# Side-chain changes in a minibinder against a Burkholderiaceae C2H2-type domain-containing protein

The target is a C2H2-type domain-containing protein from Burkholderiaceae.

Target sequence: MADNTCVRCGAVPPPHDVVSVASADGTFRLLCSRCFNTEMAYLAEVHAFEHPEFTPVRLSDADGVVHEFHFRSLLFGDQLSLEAFELVPGDDDCAGFRFQLLGDPRSDPFELLGNLVQKMKRALAVKHLVEDAGHLVVAETTVRGRIEWDGSENDRLPCVVIDGRRVDWSDFGAMLMAFEGWQFRIDLVDPSDEA

Starting binder sequence: SFKFRLVDALRKLLESMPEKDPFRGFFEVAYIFLKSFDADTVDSYIERKGLESFVPTFERLVEKKKSAKTLFNLLIRFYDRISRVR

Predicted starting complex, target first:
Amino acid sequence: MADNTCVRCGAVPPPHDVVSVASADGTFRLLCSRCFNTEMAYLAEVHAFEHPEFTPVRLSDADGVVHEFHFRSLLFGDQLSLEAFELVPGDDDCAGFRFQLLGDPRSDPFELLGNLVQKMKRALAVKHLVEDAGHLVVAETTVRGRIEWDGSENDRLPCVVIDGRRVDWSDFGAMLMAFEGWQFRIDLVDPSDEA
Amino acid sequence: SFKFRLVDALRKLLESMPEKDPFRGFFEVAYIFLKSFDADTVDSYIERKGLESFVPTFERLVEKKKSAKTLFNLLIRFYDRISRVR
Repeated sequence: MADNTCVRCGAVPPPHDVVSVASADGTFRLLCSRCFNTEMAYLAEVHAFEHPEFTPVRLSDADGVVHEFHFRSLLFGDQLSLEAFELVPGDDDCAGFRFQLLGDPRSDPFELLGNLVQKMKRALAVKHLVEDAGHLVVAETTVRGRIEWDGSENDRLPCVVIDGRRVDWSDFGAMLMAFEGWQFRIDLVDPSDEA
Repeated sequence: SFKFRLVDALRKLLESMPEKDPFRGFFEVAYIFLKSFDADTVDSYIERKGLESFVPTFERLVEKKKSAKTLFNLLIRFYDRISRVR
């Protein structure tokens, strides 16, 4: 496991709870989310801020498959970012569902969590891919997912994550050939909104 | 230089933002830190990570007056990608 030691408190948080923060000298330092939020609360003058922590939740998708979600809360200025994500062994940042909402850091964090969980349930209730004879195909004529770096330093193509599944760019292109000659529209939606 | 273009886009964004915008503090910090980085270092990160298209995209979305929330989330994902150890 890479050394994820927080340079401020000395704790070793889980890898998903580490924030890389730029220093004035052009280097990066690692902080746990709690220490990052302490620094941001000071800079933003959010004097009574308490770092929220939530235990993982388990939610079922439309096929009854259970997904376990972990949370990370990050304070950016006067906005609290609450992110939920799956941990997929062997794929640090690409596979699995990810969700985010932004909220007021002075409000009840459990209200933000509740809203995030409802967003997660709505997304999990829909399948955009089906498997046919070992190949993934689109289930309908609308596909929702997220764009991710495919993990290669020298490859400039993304992968996409659909239904929490990593789909390489060439495989995604192959899926679209069922619609050769059709028109498309792409709406790029930021993570805090609902696609 | 990608660095100088991003710094200039952030400056323009900050000039157009209301003083009480909840995202203003974030963009002020981002502006200051990005200005402090060596341009070759920033450009190398962008090129190594295949993120050259981010710069003109961010510039254009600032010019089109996209919401601070959208620009915040765009910049956060960019920063997260640039700063990853992998």

All structures are computational models, and every effect on binding is inferred from them rather than measured.

## 1. S36A and R81V

Together, S36A and R81V are predicted to boost binding over the starting design. In binder helix 2, S36 hydrogen-bonds to the backbone of target A24, which alanine only grazes. In helix 5, V81 rests against target W149 as arginine did, offering the indole a compact nonpolar surface. Binder K49 and R84 also reach W149, and R84 gains a salt bridge to target E148. These additions may outweigh the lost hydrogen bond. This design becomes the template, the best so far, on which further changes are made.

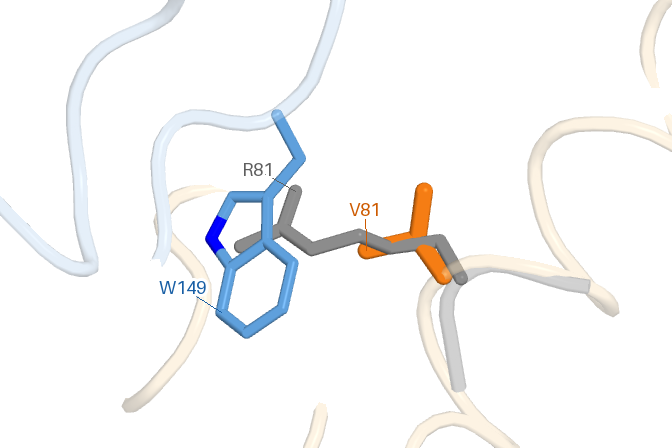
R81V beside target W149, with the old side chain gray, the new one orange and target residues blue. The close-ups each come from a single predicted structure, whose polar contacts are dashed; only those that persist from model to model count as bonds in the text.

## 2. E52Y and R77F

The design carrying E52Y and R77F ranks far lower than the template. Binder loop residue E52 forms a salt bridge with target R156, while R77 in helix 5 pairs with target E148 and lies against P191, close to the like-charged R98. Neither aromatic replacement holds a stable contact, and binder R84 also loses E148. Both changes remove charges that complement the target, but their effects cannot be separated here.

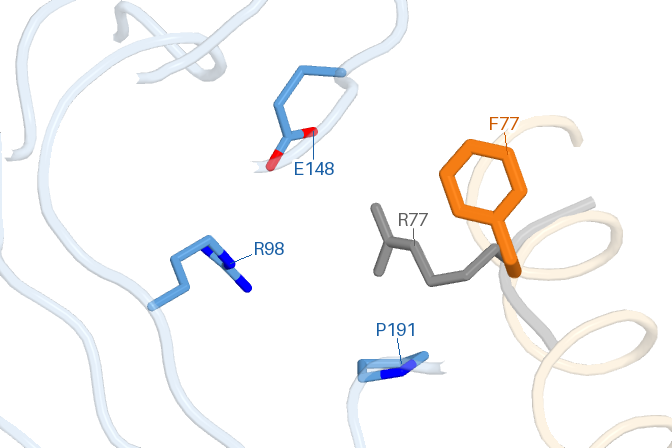
R77F with target R98, E148 and P191.

## 3. E47D and I76P

Predicted affinity decreases sharply with E47D and I76P. In the template, the backbone of binder E47, in helix 3, hydrogen-bonds to target R156, and I76 in helix 5 sits against target F76. The new complex cannot be modelled reliably, so its contacts are unknown. Proline lacks the amide hydrogen that a helix needs, making I76P the more likely cause.

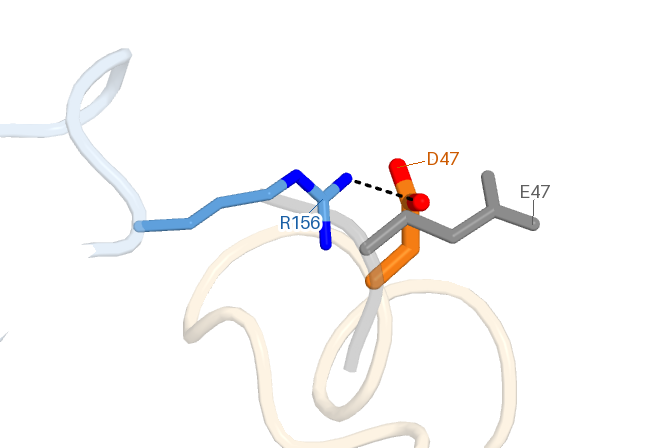
E47D with target R156.

## 4. F72A and R77L

With F72A and R77L, the modelled interaction gets weaker. Binder F72, in helix 5, covers target F76 and L102, a hydrophobic patch that alanine appears too short to reach. L77 keeps the contact with target P191 but cannot pair with E148. Binder K69 also loses its contacts with target L102 and S192. New packing of binder V29 and F33 against target M40 apparently does not compensate.

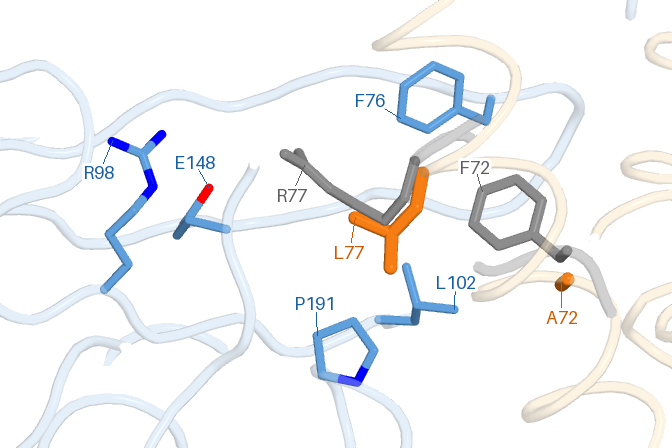
R77L and F72A with target F76, R98, L102, E148 and P191.

## 5. N73Q and R84Y

Combining N73Q with R84Y gives a design that is far inferior by the score. Binder N73, in helix 5, hydrogen-bonds to target Q100, D190 and S192. The longer glutamine keeps Q100 and S192 but loses the bond to D190, as does binder T70. In the terminal loop, Y84 retains neither the salt bridge to target E148 nor the packing on W149. The binder also shifts on the target, which suggests that amide reach, the positive charge or both help to position it.

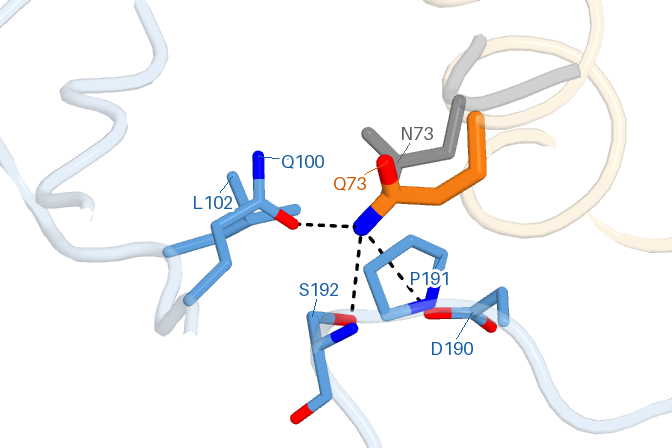
N73Q with target Q100, L102, D190, P191 and S192.

## 6. E47R and E52G

E47R and E52G leave predicted affinity essentially unchanged, and the template is kept. Both binder positions give up their bonds to target R156, and R47 only brushes N154. Binder R77 also loses its salt bridge to target E148. Meanwhile, binder R48 forms a backbone hydrogen bond with target N154, and K49 pairs with E153. This target loop seems to accept alternative polar partners.

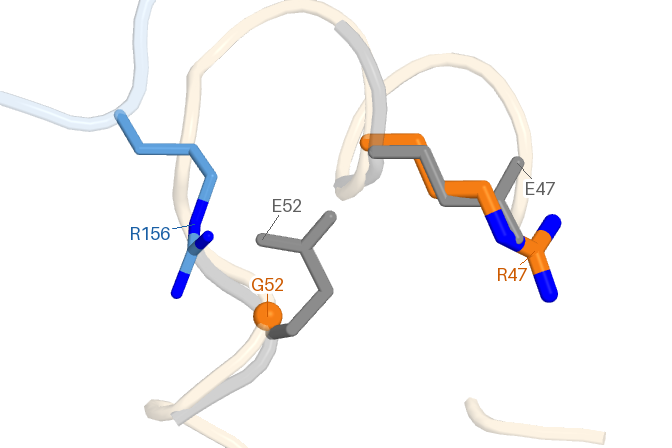
E47R and E52G with target R156.

## 7. F33E and G50E

Introducing F33E and G50E is predicted to diminish binding greatly. Binder F33, in helix 2, lightly touches target A22 and A24, whereas E33 just reaches L43. Loop residue G50 is only marginally in contact with target R156, and its replacement lies against W149. Binder Y79 loses its hydrogen bond to the backbone of target S20. Placing carboxylates beside nonpolar side chains may be costly, as may losing the flexibility of glycine.

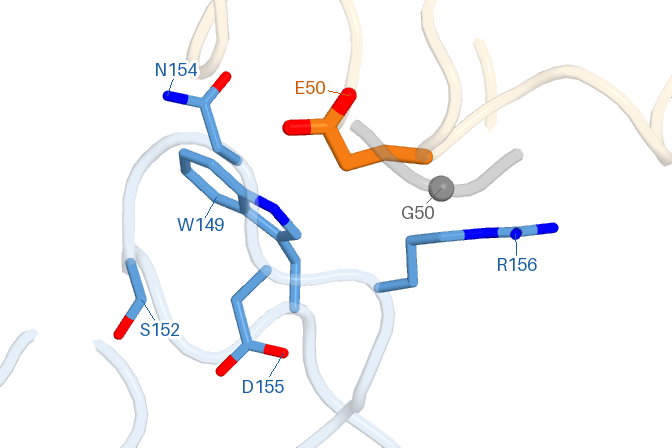
G50E with target W149, S152, N154, D155 and R156.

## 8. E47A and N73E

The E47A and N73E design ranks much lower. No dependable binding arrangement emerges, so only the template contacts can guide interpretation. Binder E47 meets target R156 through its backbone, and design 6 tolerates losing that bond. N73E puts a negative charge where an amide bonds to target D190, near D193. Repulsion there is a plausible explanation, though untested on its own.

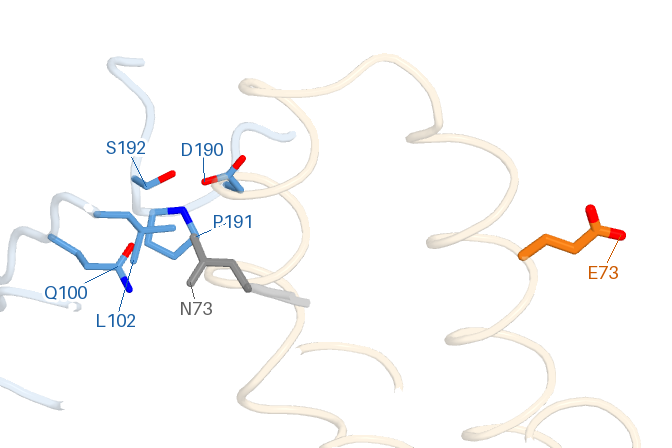
N73E, laid onto the template's pose, with target Q100, L102, D190, P191 and S192.

## 9. E47L and R77H

Predicted affinity decreases when E47L is paired with R77H. Binder L47 no longer bonds to target R156, and the shorter, mostly neutral H77 holds neither E148 nor P191. Binder F37 gains packing against target S23 and A24, without rescuing the design. Since position 47 tolerates a change in design 6, suspicion falls more on the loss of R77.

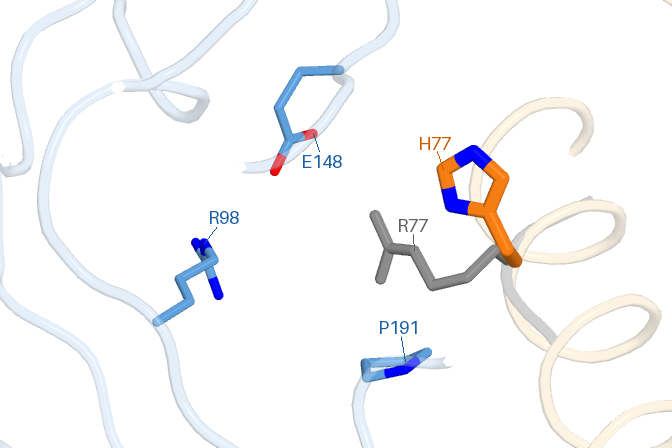
R77H with target R98, E148 and P191.

## 10. R48S and R86N

A design with R48S and R86N ranks about level with the template, which is retained. Binder R48, in helix 3, only skims target D155 and R156, so serine gives up little. At the C-terminus, packing of R86 against target W149 fades to a slight touch with asparagine. The salt bridge from binder R77 to target E148 also disappears, again suggesting that it is dispensable.

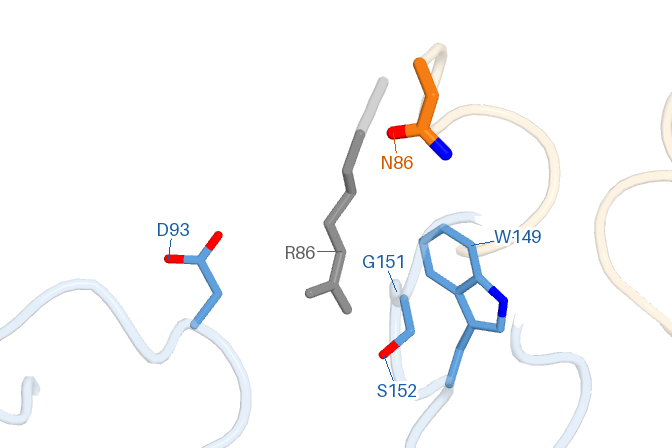
R86N with target D93, W149, G151 and S152.

## 11. F37S and R84Q

The modelled interaction gets weaker with F37S and R84Q. Binder loop residue F37 lies against target A22 and G26, small residues that leave room for a ring, and serine makes no lasting contact there. Q84 loses both target E148 and W149, as Y84 does in design 5. Arginine may suit this site because it offers a charge to the carboxylate and a long side chain to the indole, but the loss of F37 could matter equally.

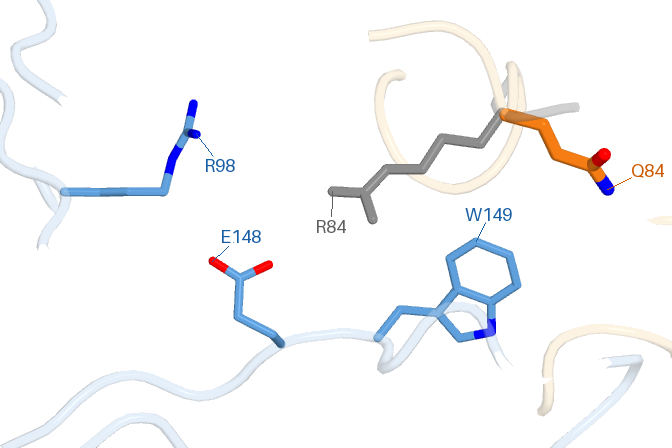
R84Q with target R98, E148 and W149.

## 12. F33W and E52V

F33W and E52V have little net effect on predicted binding and are not carried forward. The larger ring of binder W33 reaches M40 in a target helix, replacing faint contacts with A22 and A24. V52 cannot form the salt bridge to target R156. The gain and loss may cancel, or both may be minor.

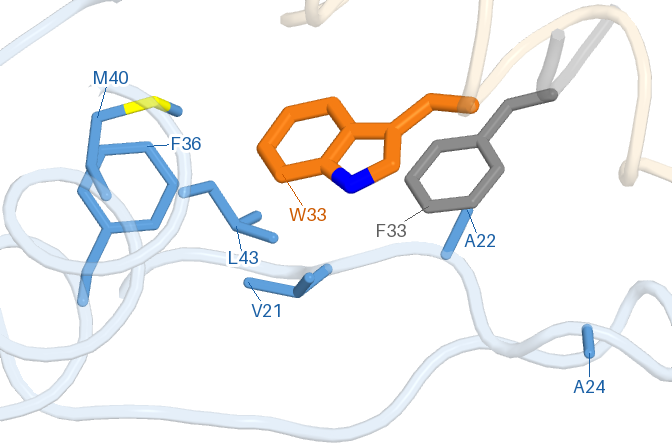
F33W with target V21, A22, A24, F36, M40 and L43.

## 13. F33I and E52L

By the score, the F33I and E52L design is comparable to the template, which stays in place. Neither new side chain engages the target consistently, and binder E47 also releases target R156. Binder F37 picks up target S23 and A24, and Y45 hydrogen-bonds to the backbone of G26. With glycine, valine and leucine all tolerated at position 52, the missing R156 salt bridge is unlikely to explain design 2.

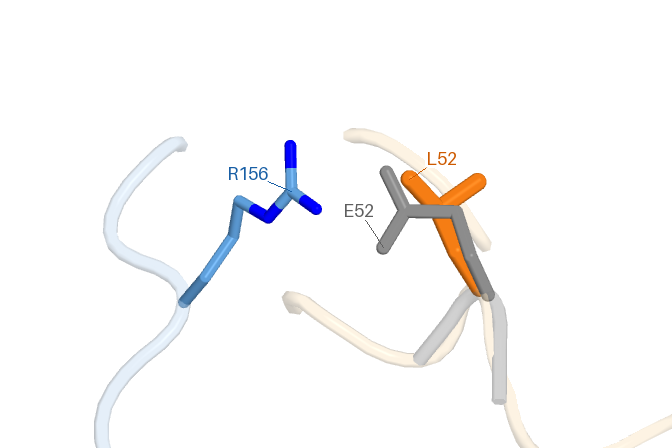
E52L with target R156.

## 14. T41L and F72V

Predicted affinity increases with T41L and F72V, and this design becomes the template. In binder helix 3, T41 has no persistent partner, whereas the longer, nonpolar leucine reaches target G26, which binder F37 now leaves. V72 gives up target F76 but, unlike alanine in design 4, still touches L102. Binder P22 gains a hydrogen bond involving the backbone with target Q79, as do G25 and F26 with D78. A smaller residue at 72 may let helix 2 settle differently, although neither change is tested alone.

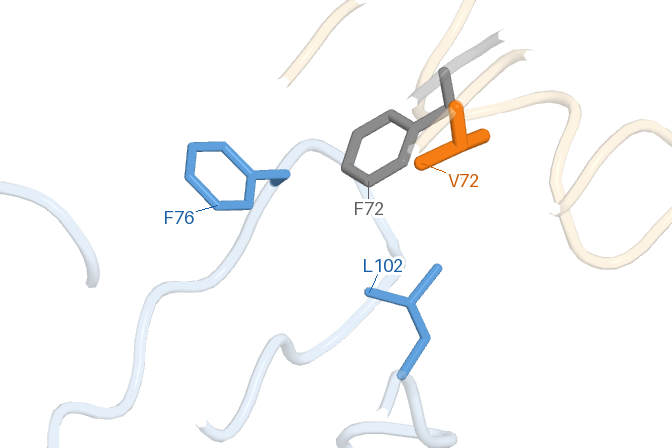
F72V with target F76 and L102.

## 15. R77H and R86M

Against the new template, R77H with R86M is predicted to diminish binding substantially. Binder H77 keeps the packing on target P191, while position 86 moves from target W149 to F28. These contacts do not readily explain so large a drop. Every design replacing R77 ranks lower, but always with a second change present.

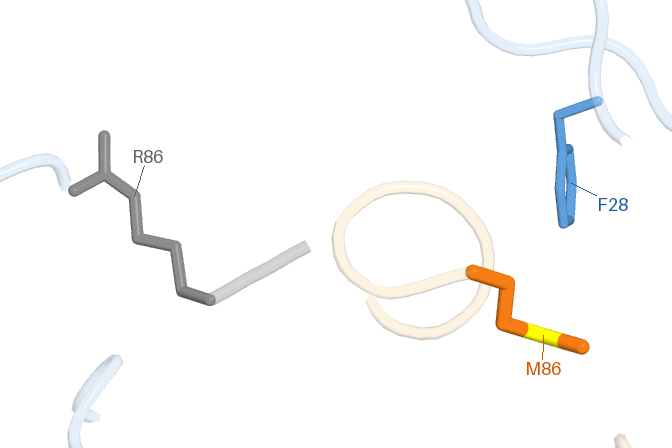
R86M with target F28, the old binder laid onto the new pose.

## What the predictions favor

Design 14 is the best overall. It carries S36A, T41L, F72V and R81V, ranks far higher than the starting design and has a confidently predicted interface.

Final binder sequence: SFKFRLVDALRKLLESMPEKDPFRGFFEVAYIFLKAFDADLVDSYIERKGLESFVPTFERLVEKKKSAKTLVNLLIRFYDVISRVR

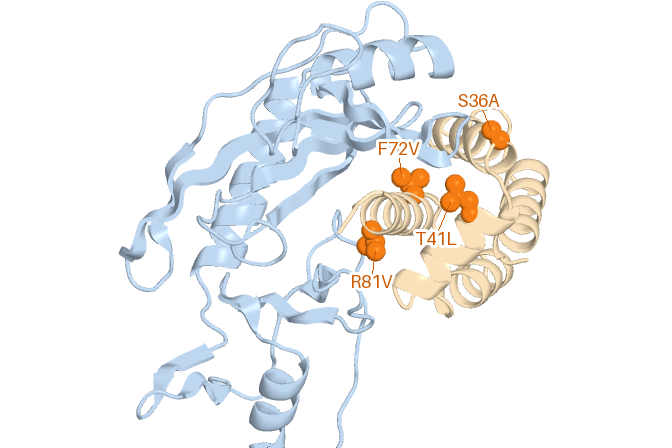
The final complex, with the target pale blue, the binder pale orange and side chains that differ from the start as orange spheres.

The predictions favor nonpolar binder side chains over the target's hydrophobic patches: V72 on L102, I76 and F26 on F76, V81 on W149, and F37 and L41 on A22 and G26. Helix 2 adds V29 and F33 against target M40 and L43, and binder Y45 covers target F28.

The polar positions appear to need a short, neutral amide at 73 for target Q100, D190 and S192, and arginine at 84 for E148 and W149. Arginine is also best kept at 77, although its salt bridge does not seem to be the reason. Binder K69 complements target D190 and D193, and Y79 bonds to the backbone of S20 and A22, but neither is varied. Positions 47, 48 and 52, near target R156, accept some substitutions.

Because all changes come in pairs, the cautions are inferences. The models disfavor proline within helix 5, a longer or acidic residue at 73, trimming 72 to alanine or 37 to serine, and introducing glutamates at 33 and 50 together.